# Side-chain substitutions in a minibinder against the minor tail protein

Target, the minor tail protein: MTDQPELEFPFHMQLTEPDYDSAKALKDALELLRKDGWGRGKFHDESTGKRDSLGALGAPFGTTRPEAVDYLAYAVRMRDGAPPIPASMDPQRVVINWNDGFRRKFSEVESVFKAAIRYAEGKGVSVRPGR

Starting binder: SREELRELRGAFTEEQLRFMLDFLNYMIARKRIYRRRIDEQLRRNRYIEDEEEREARRRALERNKRRIERRLERLERQRREVRELLELA

A model of the two together, with the target as the first chain:
């Protein structure tokens, strides 16, 4: 039911058991952002209907799985290309800082959500097709 | 066996293995933080006065802890395997 093509991953080298609940939370949030609009600076702007990445996940309201934010924060750090952000750094802060970047575009937000979904489904570790 | 590891090593580039290692390190660290938080909540749970609430919450926390520990065990095993493959390079 995902729009993304499945990436090949050698089954004997699966990194994690799939976390389908977190993957569903991420998919629902991405669809909400596509439907109602993405924004910066506010979790939910009720006047426009727009949400930021965390607001769409429900993280500020305690309704999201914390692991969903972990996958998103990991996808953000991998896209950023900077030295590794410590795992102890609050993943919500990582996501907020990236979401609110001056030049941030929604296409980039979509890209990190798609990557996070693949990580949650245990699929996103192959950089090339297996042999 | 060591021969099986050498065969498996050829299925991945070093870049792929280093990416896998970085992802596993991250997820293991996050799961350890969650386990520590559950342990803290179990300690605080002892002070809940209502016996039914105390016991229900204790059981829920223990279920979550076992789930996290099983995931940690699998992640740590996979990390050891990736490290062994990198050593064959």
């Amino acid at each position: 039911m995902t729009d993304q093509p499945e990436l090949e991953f050698p089954f004997h080298m699966q990194l994690t058991e799939p976390d389908y609940d977190s993957a569903k939370a991420l998919k629902d949030a991405l669809e909400l952002l596509r439907k109602d609009g993405w924004g910066r600076g506010k979790f939910h702007d009720e006047s426009t209907g727009k949400r930021d990445s965390l607001g769409a996940l429900g993280a500020p309201f305690g309704t999201t799985r914390p692991e969903a934010v972990d996958y998103l924060a990991y996808a953000v750090r991998m896209r950023d290309g900077a030295p590794p952000i410590p795992a102890s750094m609050d993943p919500q802060r990582v996501v907020i800082n990236w979401n609110d970047g001056f030049r941030r575009k929604f296409s980039e937000v979509e890209s990190v959500f798609k990557a996070a979904i693949r990580y949650a489904e245990g699929k996103g570790v192959s950089v090339r097709p297996g042999r | 066996s060591r021969e099986e590891l050498r065969e498996l090593r050829g299925a991945f580039t070093e870049e792929q293995l280093r990416f896998m290692l970085d992802f596993l390190n991250y997820m293991i660290a996050r799961k350890r933080i969650y386990r520590r938080r559950i342990d803290e909540q179990l300690r605080r749970n002892r002070y809940i006065e209502d016996e039914e609430e105390r016991e229900a919450r204790r059981r829920a926390l223990e279920r979550n802890k076992r789930r996290i520990e099983r995931r940690l065990e699998r992640l740590e095993r996979q990390r050891r395997e990736v490290r062994e493959l990198l050593e064959l390079a």

All structures described here were modelled, and every effect on binding is a prediction drawn from them, not a measurement.

## The first helix and the face of the second

The Y26F design was predicted to be a worse binder than the starting sequence, which served as the initial reference. On the binder's second helix, Y26 had lain against target D70, Y74, R77 and A87 and formed a hydrogen bond to the D70 backbone. Phenylalanine packed against target D70, Y74 and I85 but lacked the hydroxyl for that bond, a plausible cause of the decline.

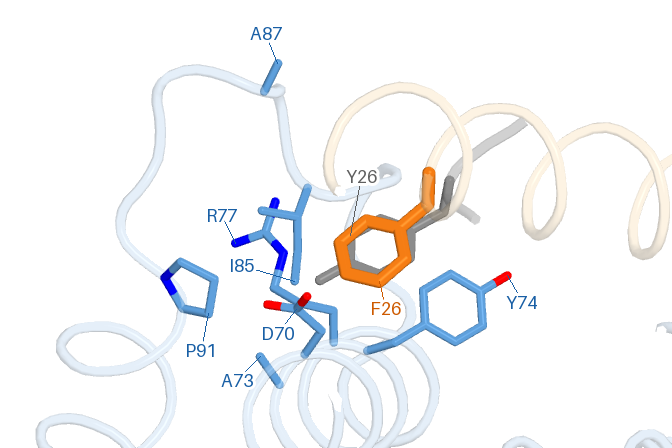
Y26F near target D70, Y74 and R77, with the old side chain in gray, the new one in orange and target residues in blue. Dashes in these pictures mark polar contacts in a single prediction; the description keeps to bonds found in a majority of the models.

Making L8H, F23L and Y26F together was expected to compromise binding. On the first helix, H8 touched target H12 where leucine had touched M13. On the second, L23 kept target Y74 and Y119 but lost the phenylalanine's reach to L15, T16 and Y71, while F26 again lacked the hydrogen bond. The thinner packing may have contributed, although its cost could not be separated from the other changes.

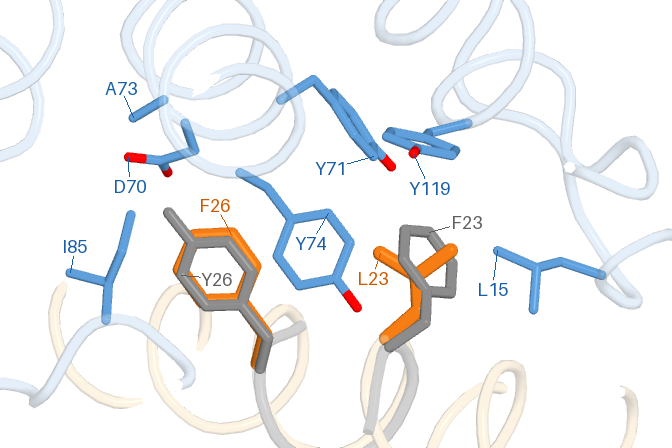
Y26F and F23L near target L15, D70, Y71, Y74 and Y119.

Carrying G10A, the binder was essentially unchanged in predicted binding, and the reference was retained. Alanine generally favors a helix more than glycine does, but neither residue made steady contact with the target from this first-helix position.

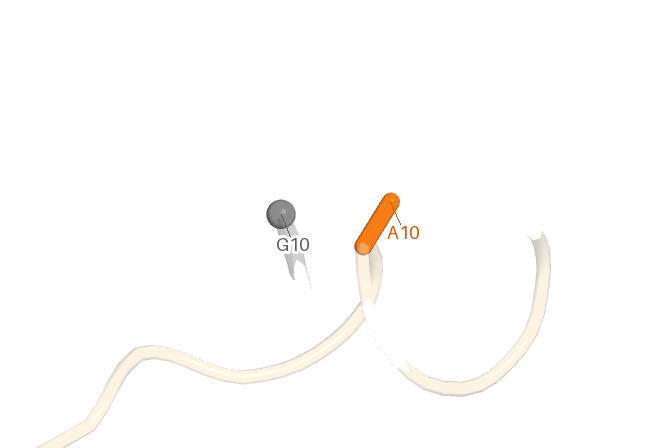
G10A, with no target residue close enough to be drawn.

With F12L, D22S and Y26E, the binder ranked far below the reference in predicted binding. F12, in the loop after the first helix, had touched target P10 and M13, while D22 on the second helix had formed a hydrogen bond to target Y74 and a salt bridge with R77. The variant could not be placed reliably on the target, so its contacts were unknown. One possible liability was exchanging the ring of binder Y26 for a negative charge beside target D70.

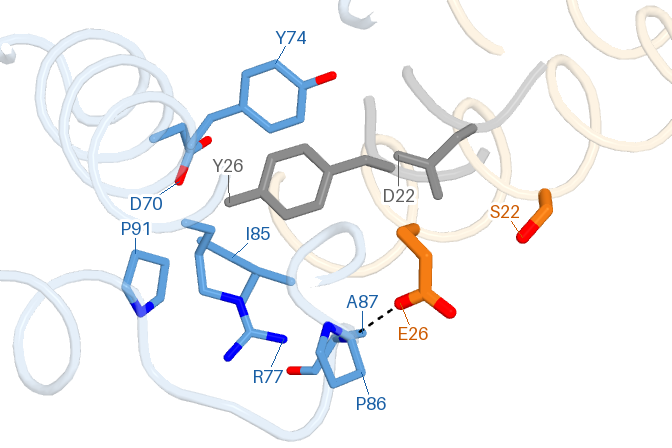
Y26E and D22S near target D70, Y74 and R77.

The design combining A11Y, Y26F and A29G was predicted to outperform the reference. Y11, on the first helix, grazed target P10, and G29, like the alanine before it, only brushed target A87. F26, however, now lay against target I85, P86, A87 and M89 as well as D70 and Y74. Removing a methyl group one helical turn away may have let this target loop settle around the ring. Since Y26F alone had been unfavorable, its context evidently mattered, though neither companion was tested separately. All three substitutions entered the new reference.

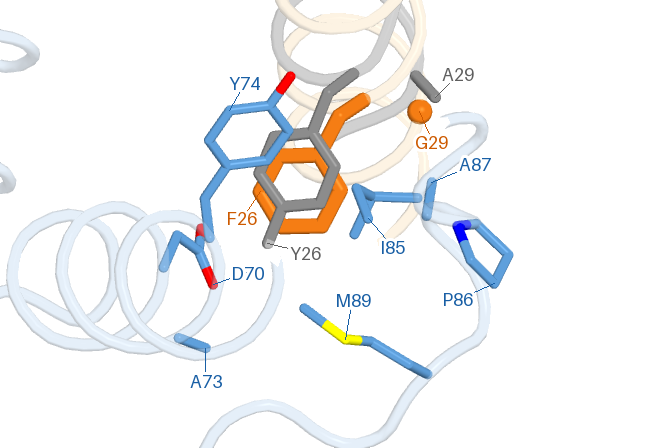
Y26F and A29G near target Y74, I85, P86, A87 and M89.

## The aromatic center and its polar flanks

The design with F23T and R71K was predicted to be a far worse binder than this reference. F23 had packed among target L15, T16, Y71, Y74 and Y119, and R71, on the third helix, had touched target D19. No dependable bound arrangement emerged. Small, polar threonine seemed a poor replacement for a ring among tyrosines, but the lysine could also have contributed.

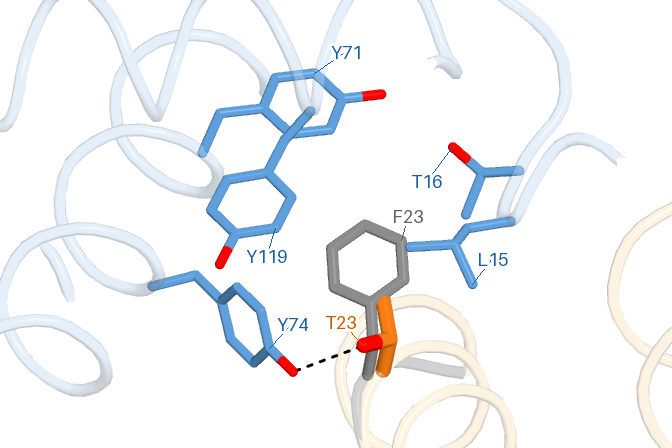
F23T near target L15, T16, Y71, Y74 and Y119.

Introducing D22V was expected to weaken binding. The aspartate had formed hydrogen bonds to target Y74 and the I85 backbone. Valine rested against target Y74 and P84, but its side chain could make neither bond, suggesting that nonpolar contact did not replace polar anchoring here.

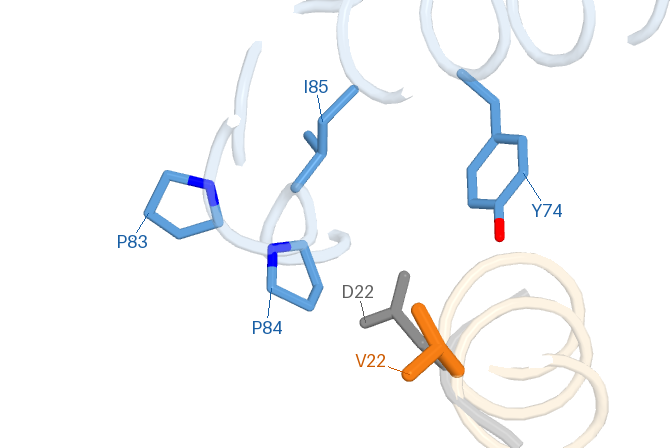
D22V near target Y74, P83, P84 and I85.

Carrying I33V, R67H and R74K, the binder was impaired in predicted binding relative to the reference. V33, on the second helix, packed against target A87, which isoleucine had only skimmed, while binder F26 lost its contact there. On the third helix, H67 gave up a salt bridge to target E67, along with an unfavorable approach to target R65. K74 still touched target E17 but no longer formed a salt bridge. The lost charge pairs offered a reasonable explanation.

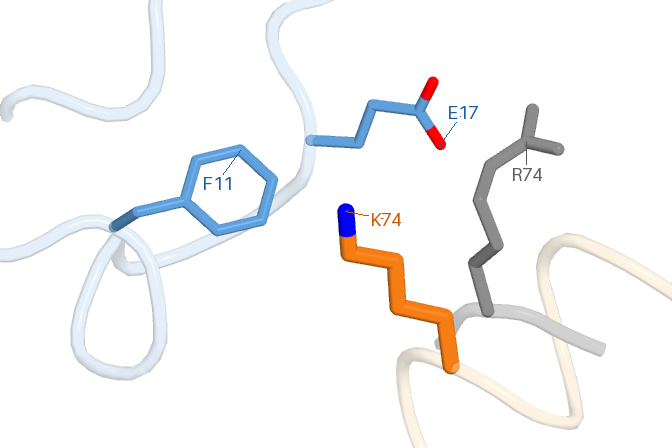
R74K near target F11 and E17.

With F19M and F23Q, the design was predicted to rank far below the reference as a binder. F19, on the second helix, had contacted target L15, Y74, M78, Y119 and V125, whereas methionine scarcely reached Y74 and M78. Q23 retained only target Y74. These flexible side chains apparently could not cover the largely hydrophobic surface as the paired rings had.

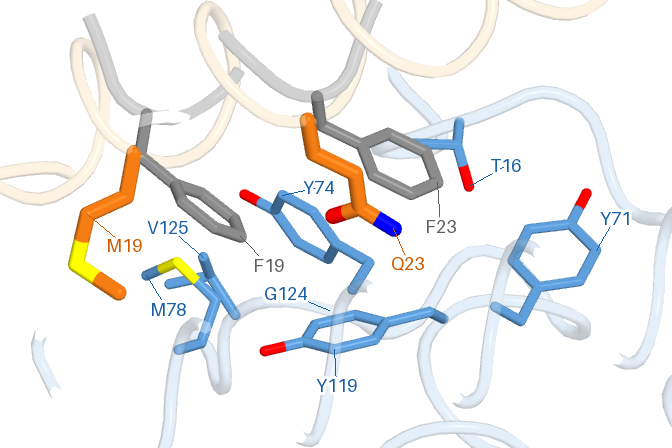
F23Q and F19M near target Y71, Y74, M78, Y119 and V125.

Assessed alone, F26I gave a design predicted to underperform the reference by a wide margin. The ring had spanned target D70 and Y74 on one side and the loop from I85 to M89 on the other. The variant had no reliable placement to inspect, but shorter, β-branched isoleucine was presumably unable to fill that space.

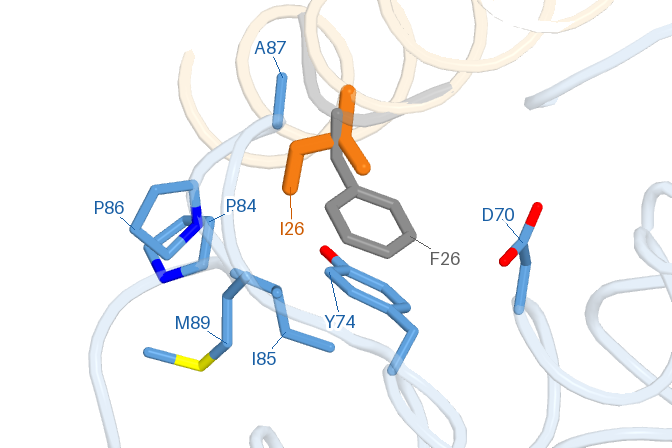
F26I near target D70, Y74, I85, P86 and M89.

## Around target L15 and V125

The design with M20R and I38T was computed to be a worse binder than the reference. On the second helix, M20 had packed against target F9, L15 and V125. Arginine kept L15 and V125, touched T16 and formed a hydrogen bond to the target G122 backbone, but placing a charge among nonpolar groups may have outweighed those gains. At binder position 38, neither residue made steady contact with the target, although an indirect effect remained possible.

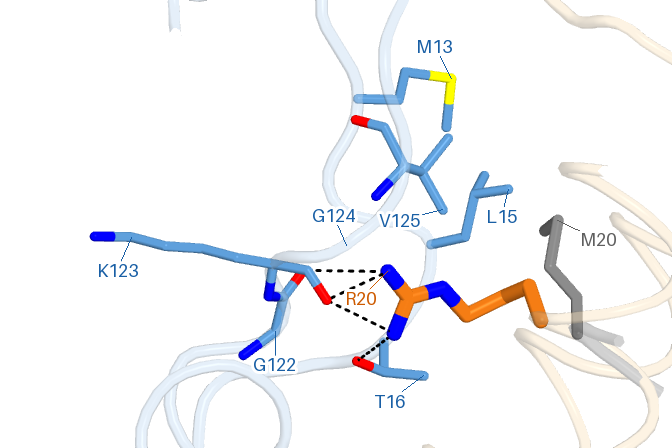
M20R near target L15, T16, G122 and V125.

Making L24N was predicted to improve binding, and this design became the reference. Leucine and asparagine alike made only glancing contact with target L15 from the second helix. Elsewhere, binder R71 gained a hydrogen bond to the target P18 backbone, while binder L75 lost contact with target T16. These shifts did not clearly explain the gain.

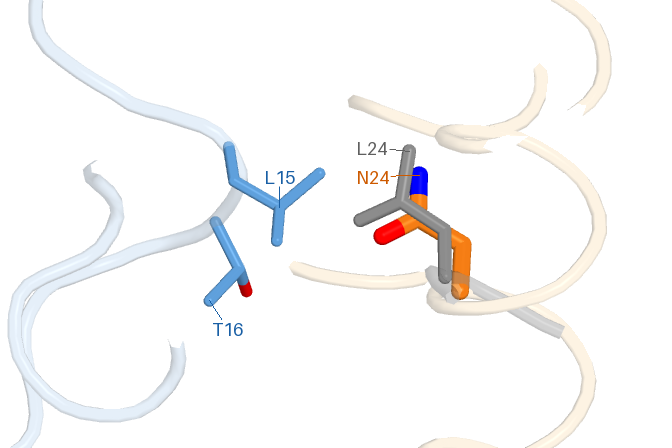
L24N near target L15 and T16.

Carrying M20L and Q78A, the binder improved on the reference in predicted binding. L20 preserved methionine's contacts with target L15 and V125. On the third helix, A78 exchanged glutamine's hydrogen bond to the target L15 backbone for packing against L15 and T16. Binder N24 now formed hydrogen bonds to that backbone and to target T16, so the smaller alanine may have made room for it. Neither substitution was tested alone, and both passed into the new reference.

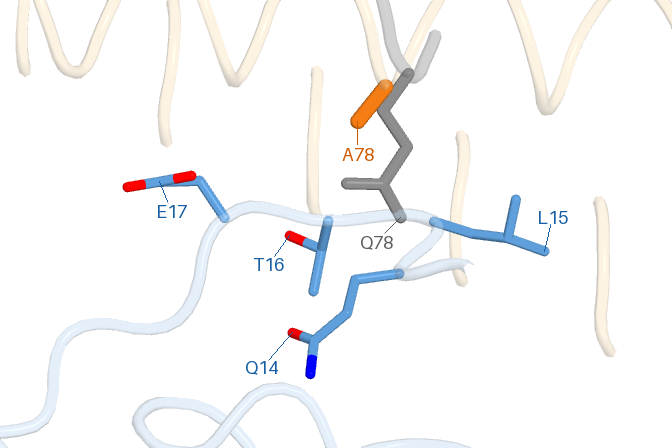
Q78A near target Q14, L15, T16 and E17.

With Q16Y, A78S and V82M, the design was expected to fall far below the reference as a binder. Early in the second helix, Q16 had touched target V125 and bonded to the S126 backbone; tyrosine bonded to the G124 backbone instead. S78 hardly reached target L15, whereas M82 maintained valine's contact with it. Binder N24 also lost its hydrogen bond and packing with target T16. Loosening at both sites may have caused the drop, but no single substitution could be blamed.

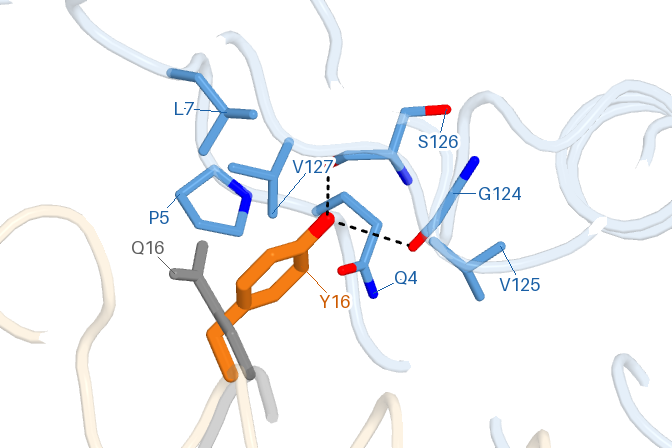
Q16Y near target G124, V125, S126 and V127.

## The charged rim

When E81N was assessed, the binder was predicted to perform much like the reference. On the third helix, glutamate had lightly touched target M13, Q14 and L15. Asparagine packed against M13 and formed a hydrogen bond to the Q14 backbone, perhaps merely replacing a bond to water. The substitution was not carried forward.

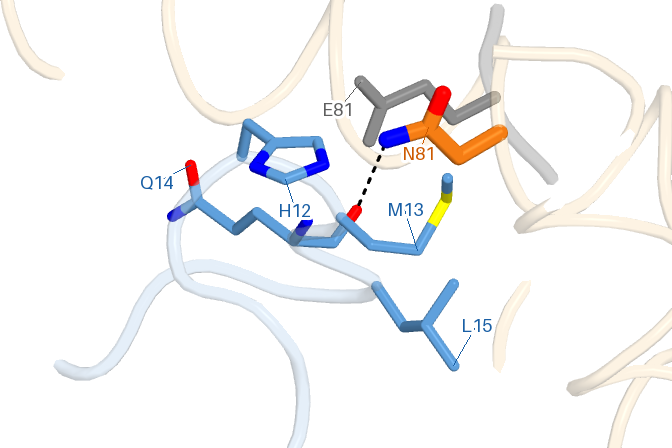
E81N near target M13, Q14 and L15.

The design with R30Q and R71K was predicted to be a worse binder than the reference. On the second helix, R30 had formed a salt bridge with target D70 and hydrogen bonds to the A87 and M89 backbones. The shorter, neutral glutamine contacted only D70, with a hydrogen bond in place of the salt bridge. K71 lost arginine's salt bridge to target E17 and its bond to the P18 backbone. Arginine's ability to engage several partners at once may have mattered at either position.

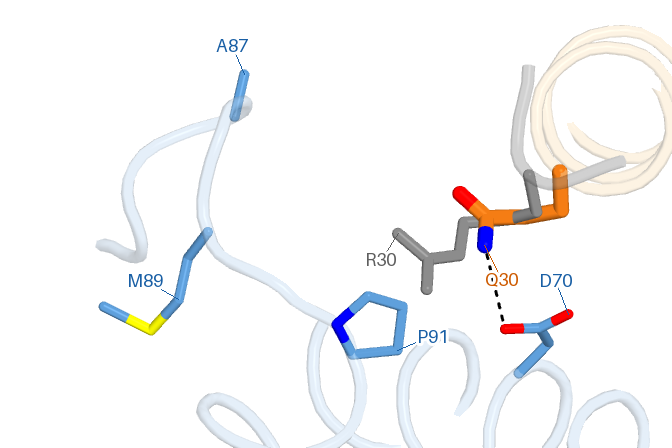
R30Q near target D70, A87, M89 and P91.

## The interface as a whole

The best design carried A11Y, M20L, L24N, Y26F, A29G and Q78A. It was predicted to bind far better than the starting sequence, and its interface was modelled with confidence.

Final binder: SREELRELRGYFTEEQLRFLLDFNNFMIGRKRIYRRRIDEQLRRNRYIEDEEEREARRRALERNKRRIERRLERLERARREVRELLELA

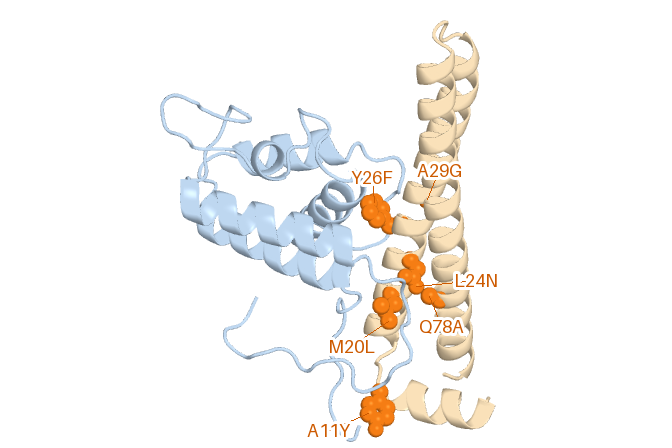
The final complex, with the target in pale blue, the binder in pale orange and side chains that differ from the start as orange spheres.

The predictions favored a row of aromatic rings on the binder's second helix, with F19, F23 and F26 surrounding target Y74 and reaching Y71, Y119, V125 and the loop from I85 to M89. Phenylalanine at position 26 was favored over the starting tyrosine only when accompanied by Y11 and G29. Near target L15 and T16, the preferred binder combination was nonpolar leucine at 20, hydrogen-bonding asparagine at 24 and small alanine at 78.

Around this center, the favored designs kept polar side chains with specific partners: binder Q16 with the target S126 backbone, binder D22 with target Y74 and I85, binder R30 and Y34 with target D70, and binder R71 and R74 with target E17. The predictions argued against replacing the central rings with nonaromatic side chains or exchanging D22 for valine. Less directly, because the evidence came from combined substitutions, they also disfavored a positive charge at position 20 and shorter side chains in place of the salt-bridging arginines.